Engineer: What surface of the target does this binder cover?

Analyst: A mostly helical patch on a STAS domain-containing protein from Streptomyces, where leucines and alanines are bordered by polar and charged residues. The binder is a helical minibinder of 68 residues.

Engineer: The target sequence is: MAAFPFAPHVLPLPAETPHTVCLALVGDLDHEVGDEVLRQVLHALRGGEDVRDLRLDCQDLGAVDSAGLAVLLQIHRHTSADGTGFHLDHVGPRLERLLRITGTYEYLTTPQQAAPSAGPTGAAGAAEEDSGTLDSGA

The starting binder is: SLRELLRRILFLVEMLEEFGLYSRRQIRRMRQAARELVRRAIEEGKTDEDEEEIDEAFFEKIEEVKNQ

A model of the two together, with the target as the first chain:
Amino acid sequence: MAAFPFAPHVLPLPAETPHTVCLALVGDLDHEVGDEVLRQVLHALRGGEDVRDLRLDCQDLGAVDSAGLAVLLQIHRHTSADGTGFHLDHVGPRLERLLRITGTYEYLTTPQQAAPSAGPTGAAGAAEEDSGTLDSGA
Amino acid sequence: SLRELLRRILFLVEMLEEFGLYSRRQIRRMRQAARELVRRAIEEGKTDEDEEEIDEAFFEKIEEVKNQ
């Protein structure tokens, strides 16, 4: 609540439509703040009623390290599990480059990305249909 | 600490694997690169103040693995 004397990392934004949570990510998203950001975003999602979309506004987002990227992926995993749309708005060039280098750009920017669709899969599956499976693909 | 950095990097790689974005071989190479980068940083006496540099070096390694 009184995070204003410090640079708050997650700020609520007005939503244009019902059932949408809009949050600004502010400042660097790194290992020092990543756990708190994750908790704040998930808390906002749980506090909303019938949330169907989450929009994260990245206009004021600073540097993102590997912990910060993992936070974005964890949020997306949670929203996908709940059937909630996940959206990154105002992705700047620094974040875009990170997402493209790590191969996560389309995953994090494709609307309505629900549960993984399965298929044999991605990079790993093509040659390995080995029985498969067992999710030991982990 | 740099051990915590390695743990977070390896967690990112685990998520990349979970989402099927890379082959198993690519994931193994990413894990290997992460461990080597952090081990080298420890040997060079780097500290928590260097974590951003090491993290960025890891992202460059992901790009190298992706291009192989």

What do the answers rest on?

Analyst: Every structure and every effect on binding comes from computation, not experiment. Each trial is compared with the best design so far, which we call the reference.

Engineer: The first trial swaps R to K at binder position 8, where the arginine in helix 1 lies against the target's H31 and A67. Is predicted binding increased, decreased or unchanged?

Analyst: Decreased. Lysine touches the same residues, so the contacts don't explain the loss. The starting design remains the reference.

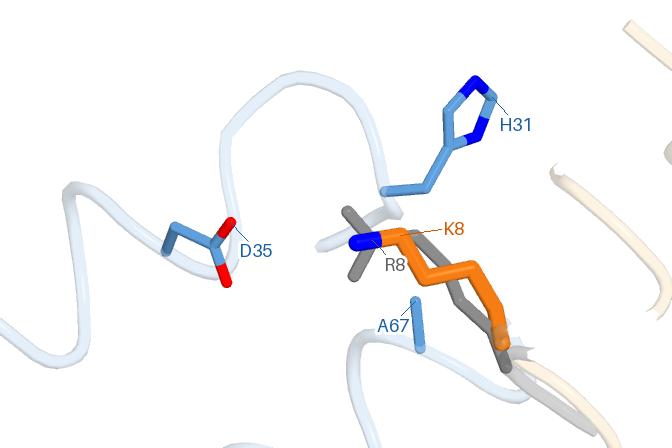
R to K at position 8, with the old side chain gray, the new one orange, and target residues H31, D35 and A67 blue. Here and below, any dashes link polar atoms that lie close in one sampled model; the text counts only contacts that most of the models share.

Engineer: Binder F59, in helix 3, touches target D65, S66, L98 and T102. Would predicted binding be better or worse after F to L at position 59?

Analyst: Better. Leucine keeps only the L98 contact, and binder K66 loses its hydrogen bond to the target's I101 backbone. A smaller hydrophobic side chain may simply fit this spot more comfortably. This variant becomes the reference.

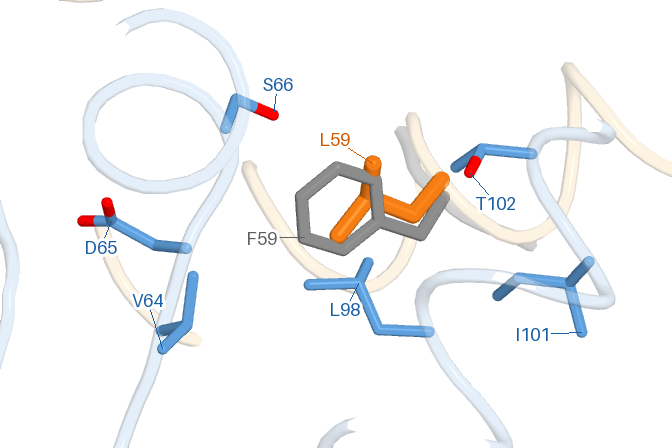
F to L at position 59, near target D65, S66, L98 and T102.

Engineer: In helix 3, E51 grazes target H31 and E63 rests on target I101. Does E to K at position 51, with E to D at position 63, weaken or strengthen the modelled association?

Analyst: Weakens it. K51 settles against H31, D63 keeps I101 and adds a backbone hydrogen bond to it, and binder D55 gains contact with target D65. These gains leave the decline unexplained.

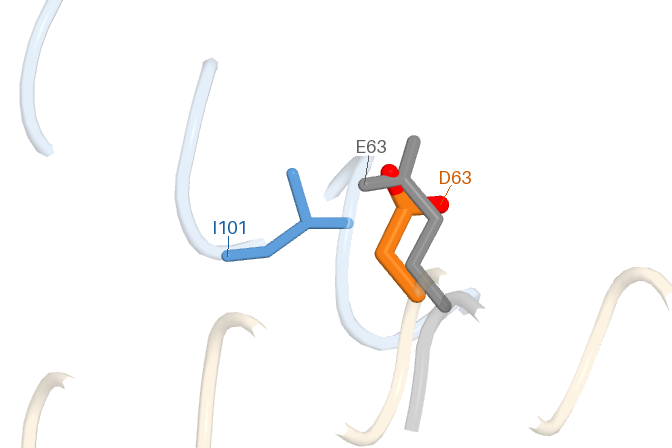
E to D at position 63, beside target I101.

Engineer: Binder L12, in helix 1, sits against target S66, L69 and A70. How would you classify the predicted effect on binding of L to E at position 12, with E to D at position 63, next to I101?

Analyst: Greatly decreased, and no reliable binding pose emerges. Burying a charge against leucine and alanine is a likely cost, though the swap at 12 isn't tested alone.

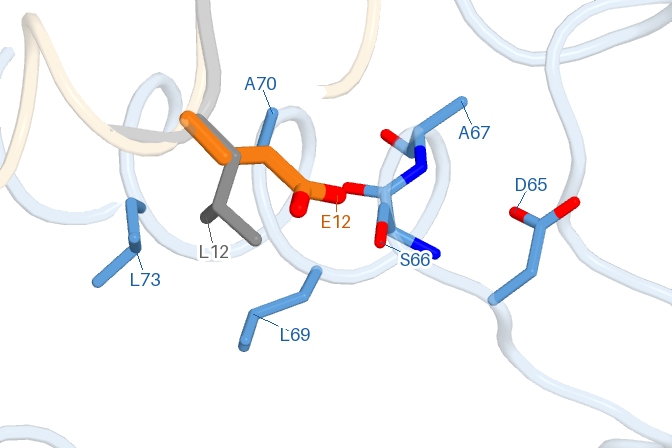
L to E at position 12, laid onto the earlier design's pose near target S66, L69 and A70.

Engineer: Binder D55, in helix 3 near target D65, hydrogen bonds to the side chain and backbone of target S66. Binder I62 touches target T102. Is binding expected to be better or worse after D to M at position 55 and I to L at position 62?

Analyst: Far worse. The binder can't be placed with confidence. Methionine's side chain cannot replace those hydrogen bonds, but the altered shape at 62 may matter too.

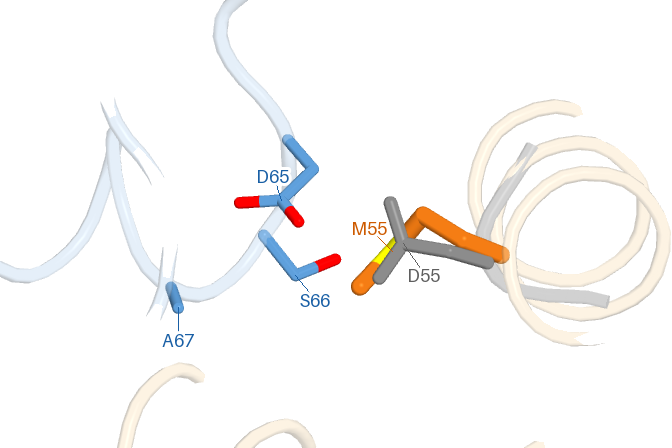
D to M at position 55, laid onto the earlier design's pose near target D65, S66 and A67.

Engineer: Does D to S at position 55 alone, at that same S66 contact, weaken or strengthen the predicted association?

Analyst: Weakens it greatly. Serine makes no lasting target contact, although binder L59 and K66 pick up contacts with target I101. It is probably too short to reach S66, whose hydrogen bonds seem worth placing an aspartate near the like-charged D65.

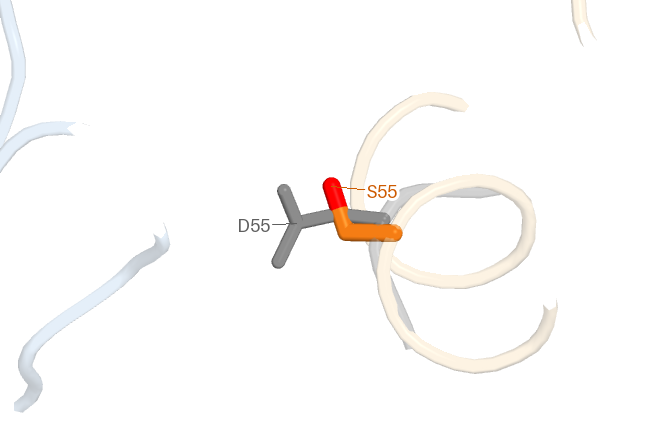
D to S at position 55, with the old binder laid onto the new pose and no target residue close enough to draw.

Engineer: Binder M15 lies against target L73 and Q74, while binder F58 just brushes S66. With M to V at position 15 and F to N at position 58, is computed binding increased, decreased or unchanged?

Analyst: Sharply decreased. Valine keeps only L73, N58 still brushes S66, and binder I62 loses target T102. Shorter reach at 15 and the loss of an aromatic ring at 58 could both contribute.

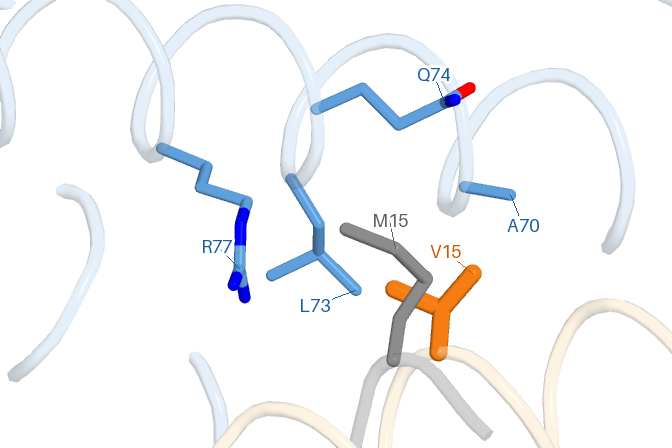
M to V at position 15, near target A70, L73, Q74 and R77.

Engineer: In the reference, binder R8 touches target H31 and E51 grazes it. Would R to W at position 8 and E to Y at position 51 make predicted binding better or worse?

Analyst: Worse. Tryptophan spreads over target H31, G34, D35, A67, A70 and V71, and tyrosine hydrogen bonds to H31 and touches D65. Binder Y22, in a loop, loses its hydrogen bond to the target's G103 backbone. The cause is unclear, but broader contact is no guarantee of improvement.

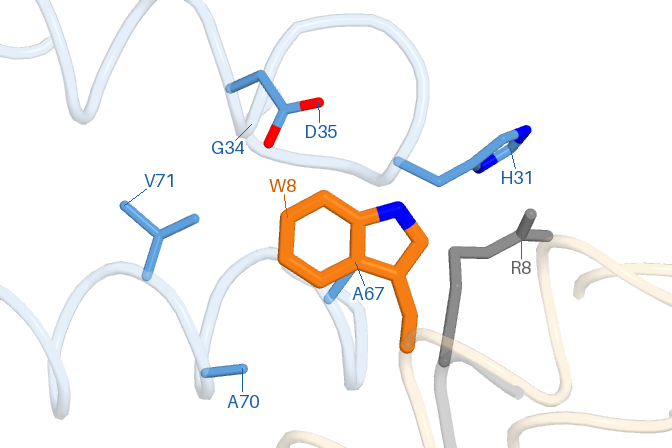
R to W at position 8, near target H31, G34, D35, A67, A70 and V71.

Engineer: Binder R25, in helix 2, has no stable contact with the target. Does R to E at position 25 weaken or strengthen the modelled association?

Analyst: Does neither, so the reference stays. Glutamate also stays clear of the target, which probably explains the tolerance, although Y22 again loses its bond to G103.

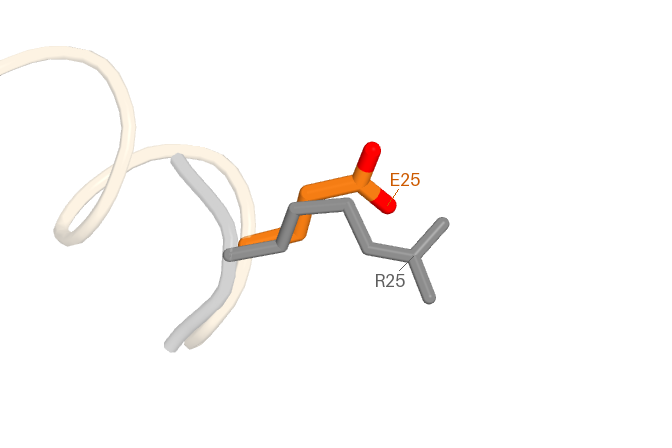
R to E at position 25, with no target residue close enough to draw.

Engineer: Binder E18, in helix 1, forms a salt bridge with target R77, and E63 touches target I101. How does predicted binding change with E to R at position 18 and E to V at position 63?

Analyst: It is greatly decreased. R18 puts a positive charge beside R77, valine still touches I101, and the Y22 bond to G103 goes. Turning attraction into repulsion is the likeliest cause, though the swaps aren't separated.

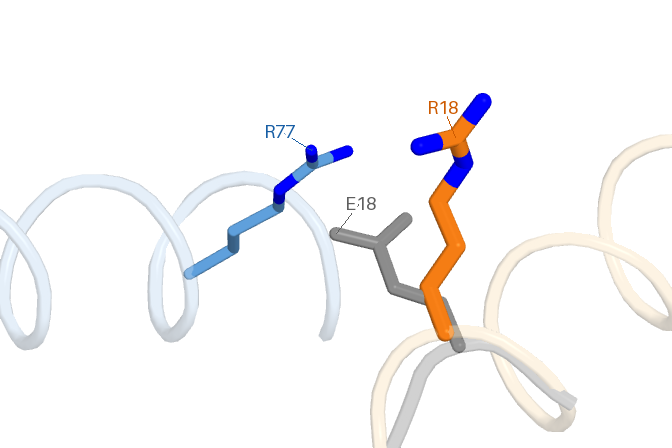
E to R at position 18, beside target R77.

Engineer: Back to the binder's contacts with H31 and S66. Is binding expected to be better or worse after R to Q at position 8 and D to E at position 55?

Analyst: Much worse. Glutamine touches H31 and A67, while glutamate keeps the S66 hydrogen bonds and now presses against D65. Binder L21, Y22 and L59 also gain contacts. The longer acid may crowd a like charge, but the swap at 8 could share the blame.

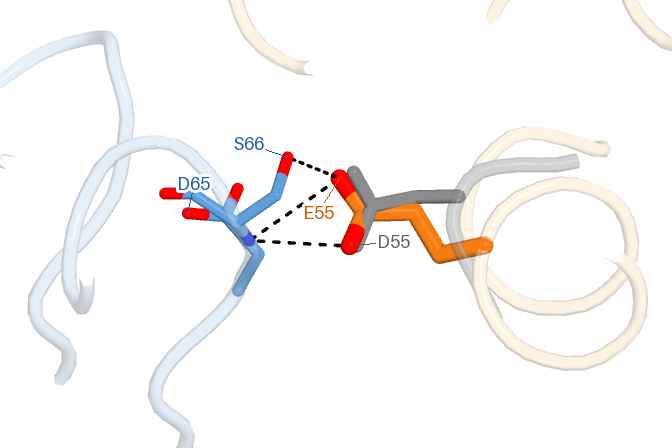
D to E at position 55, beside target D65 and S66.

Engineer: Binder F19, in helix 1, lies against target L73, R77 and Y107, while R29 in helix 2 has no lasting contact. Does F to D at position 19, with R to E at position 29, weaken or strengthen the predicted association?

Analyst: Strengthens it, and both swaps enter the reference. D19 forms a salt bridge with R77 and a hydrogen bond with Y107, while E29 stays off the target. Binder E63 gains a backbone hydrogen bond to I101, and Y22 loses its bond to G103. An acid plausibly suits this polar edge, though neither swap is isolated.

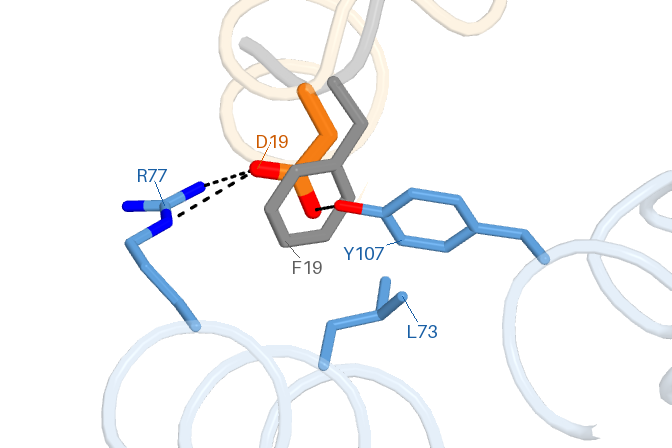
F to D at position 19, near target L73, R77 and Y107.

Engineer: Binder I62 rests on target T102, and E63 on I101 with that backbone bond. Classify the predicted effect on binding of I to G at position 62 and E to T at position 63.

Analyst: Greatly decreased, with no dependable pose. Glycine removes the side chain that meets T102, and both new residues favor helices less, so helix 3 may loosen.

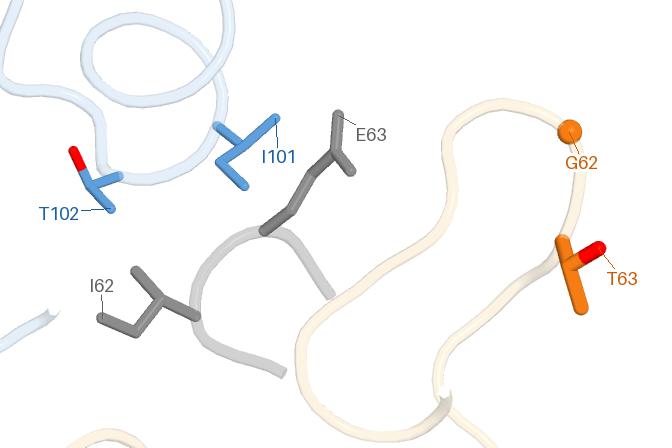
I to G at position 62 and E to T at position 63, laid onto the earlier design's pose beside target I101 and T102.

Engineer: Binder M15 now touches target A70, L73 and Q74, and D19 pairs with R77 and Y107. Would modelled binding be better or worse after M to E at position 15 and D to Q at position 19?

Analyst: Worse. E15 bridges to R77 but loses A70. Q19 hydrogen bonds to Y107 and the L73 backbone but has no salt bridge, and binder E56 loses its own to target R97. The new polar contacts may not repay placing a charge against L73.

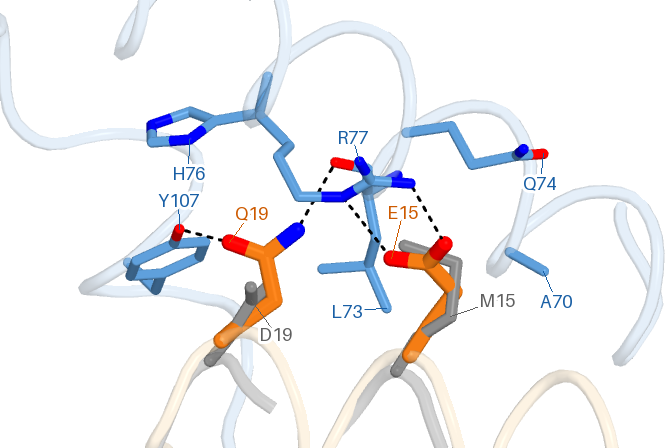
M to E at position 15 and D to Q at position 19, near target A70, L73, Q74, R77 and Y107.

Engineer: Binder E60, in helix 3, also forms a salt bridge with target R97. Does E to D at position 60 weaken or strengthen the computed association?

Analyst: Does neither. The shorter acid keeps the bridge, suggesting that length matters little here. The reference retains glutamate.

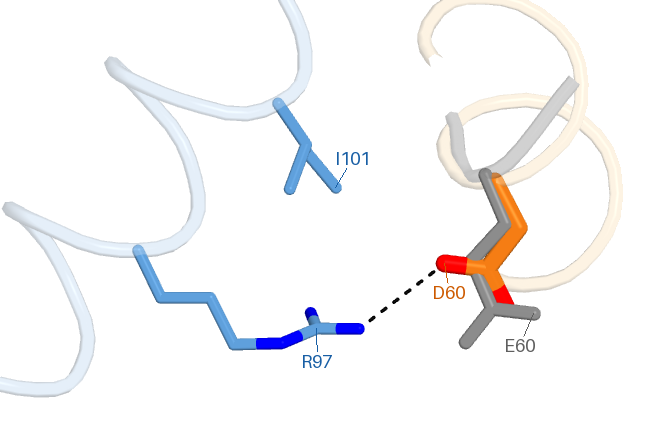
E to D at position 60, near target R97 and I101.

Engineer: Take D to W at position 19, the partner of target R77 and Y107, with I to D at position 62, which meets T102. Is predicted binding increased, decreased or unchanged?

Analyst: Decreased by a wide margin, without a trustworthy pose. Tryptophan cannot form the salt bridge, and aspartate puts charge where a hydrophobic side chain sat. Either could be responsible.

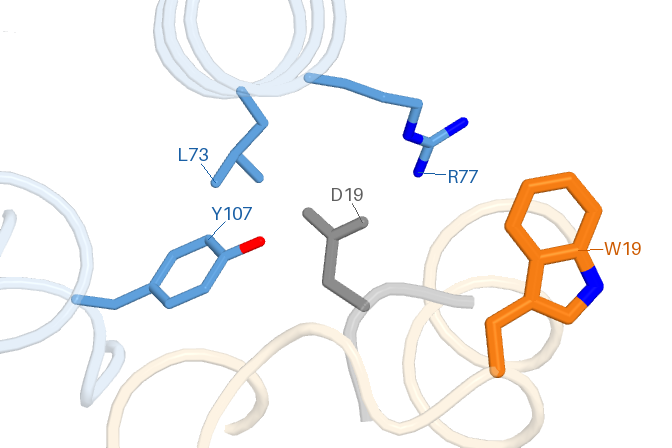
D to W at position 19, laid onto the earlier design's pose near target L73, R77 and Y107.

Engineer: Would predicted binding be better or worse after L to I at position 12, against target S66, L69 and A70?

Analyst: Worse. Isoleucine touches the same residues, so the contacts offer no explanation. Its branch close to the backbone may suit the helix or this surface less well.

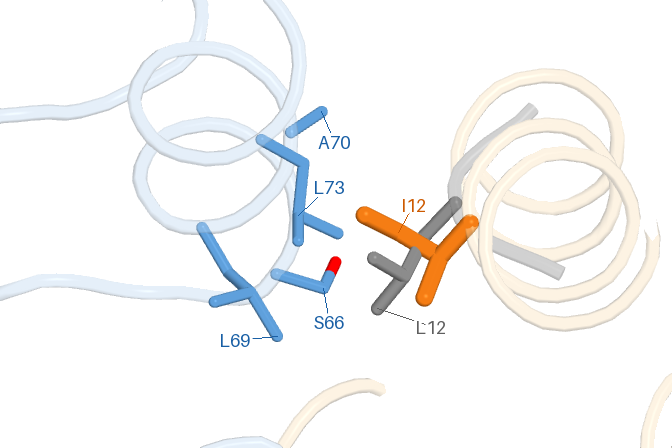
L to I at position 12, near target S66, L69, A70 and L73.

Engineer: Binder R8 touches target H31, and E56 bridges to target R97. Does R to E at position 8, with E to Q at position 56, weaken or strengthen the modelled association?

Analyst: Weakens it. E8 hydrogen bonds to H31 and touches A67, but Q56 loses the bridge and only grazes I101. That lost charge pair may contribute, as may removing the arginine.

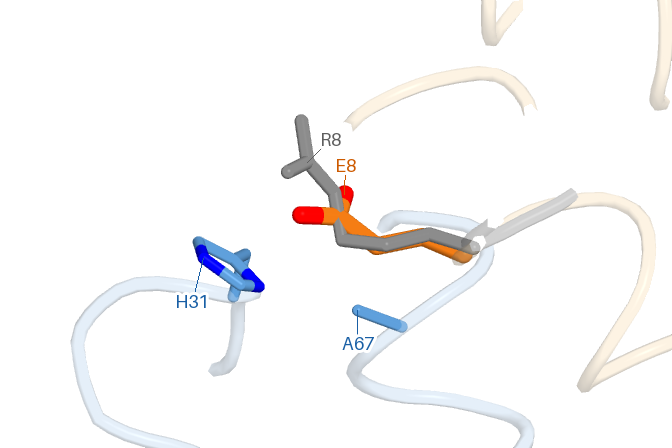
R to E at position 8, beside target H31 and A67.

Engineer: Which design is best overall?

Analyst: The one carrying F to L at position 59, F to D at position 19 and R to E at position 29. It is predicted to bind far better than the start, with a confidently modelled interface.

Its sequence is: SLRELLRRILFLVEMLEEDGLYSRRQIREMRQAARELVRRAIEEGKTDEDEEEIDEAFLEKIEEVKNQ

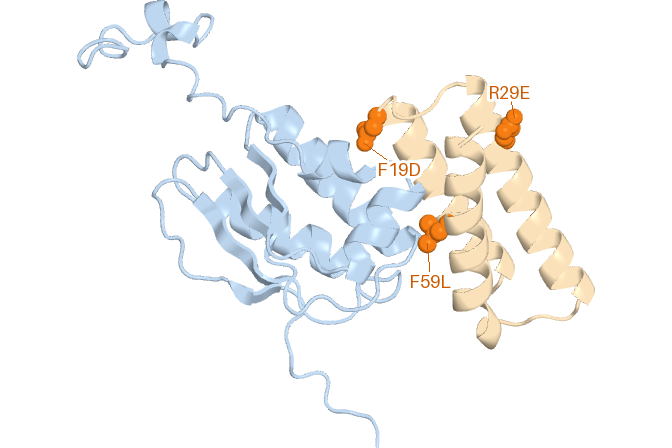
The final complex, with the target pale blue, the binder pale orange, and side chains that differ from the start as orange spheres.

Engineer: What does this target want from a binder?

Analyst: The predictions favor a hydrophobic centre edged with acids. In helix 1, binder F11, L12 and M15 cover the target helix from S66 to Q74, with leucine preferred over isoleucine at 12. In helix 3, leucine suits position 59 better than phenylalanine, against target L98, and I62 meets target T102.

Around that centre, they favor aspartate at 55 to hydrogen bond with target S66, acids at 18 and 19 for target R77, with D19 also reaching Y107, and acids at 56 and 60 for target R97. Either acid serves at 60, and every variant replacing binder R8 fares worse. The evidence for 15, 18, 19, 56 and 62 comes only from paired swaps, and F11 is never varied.

The predictions argue against charge at 12, 15 or 62, a positive residue facing R77, glycine at 62, and adding bulk merely to touch more of the target.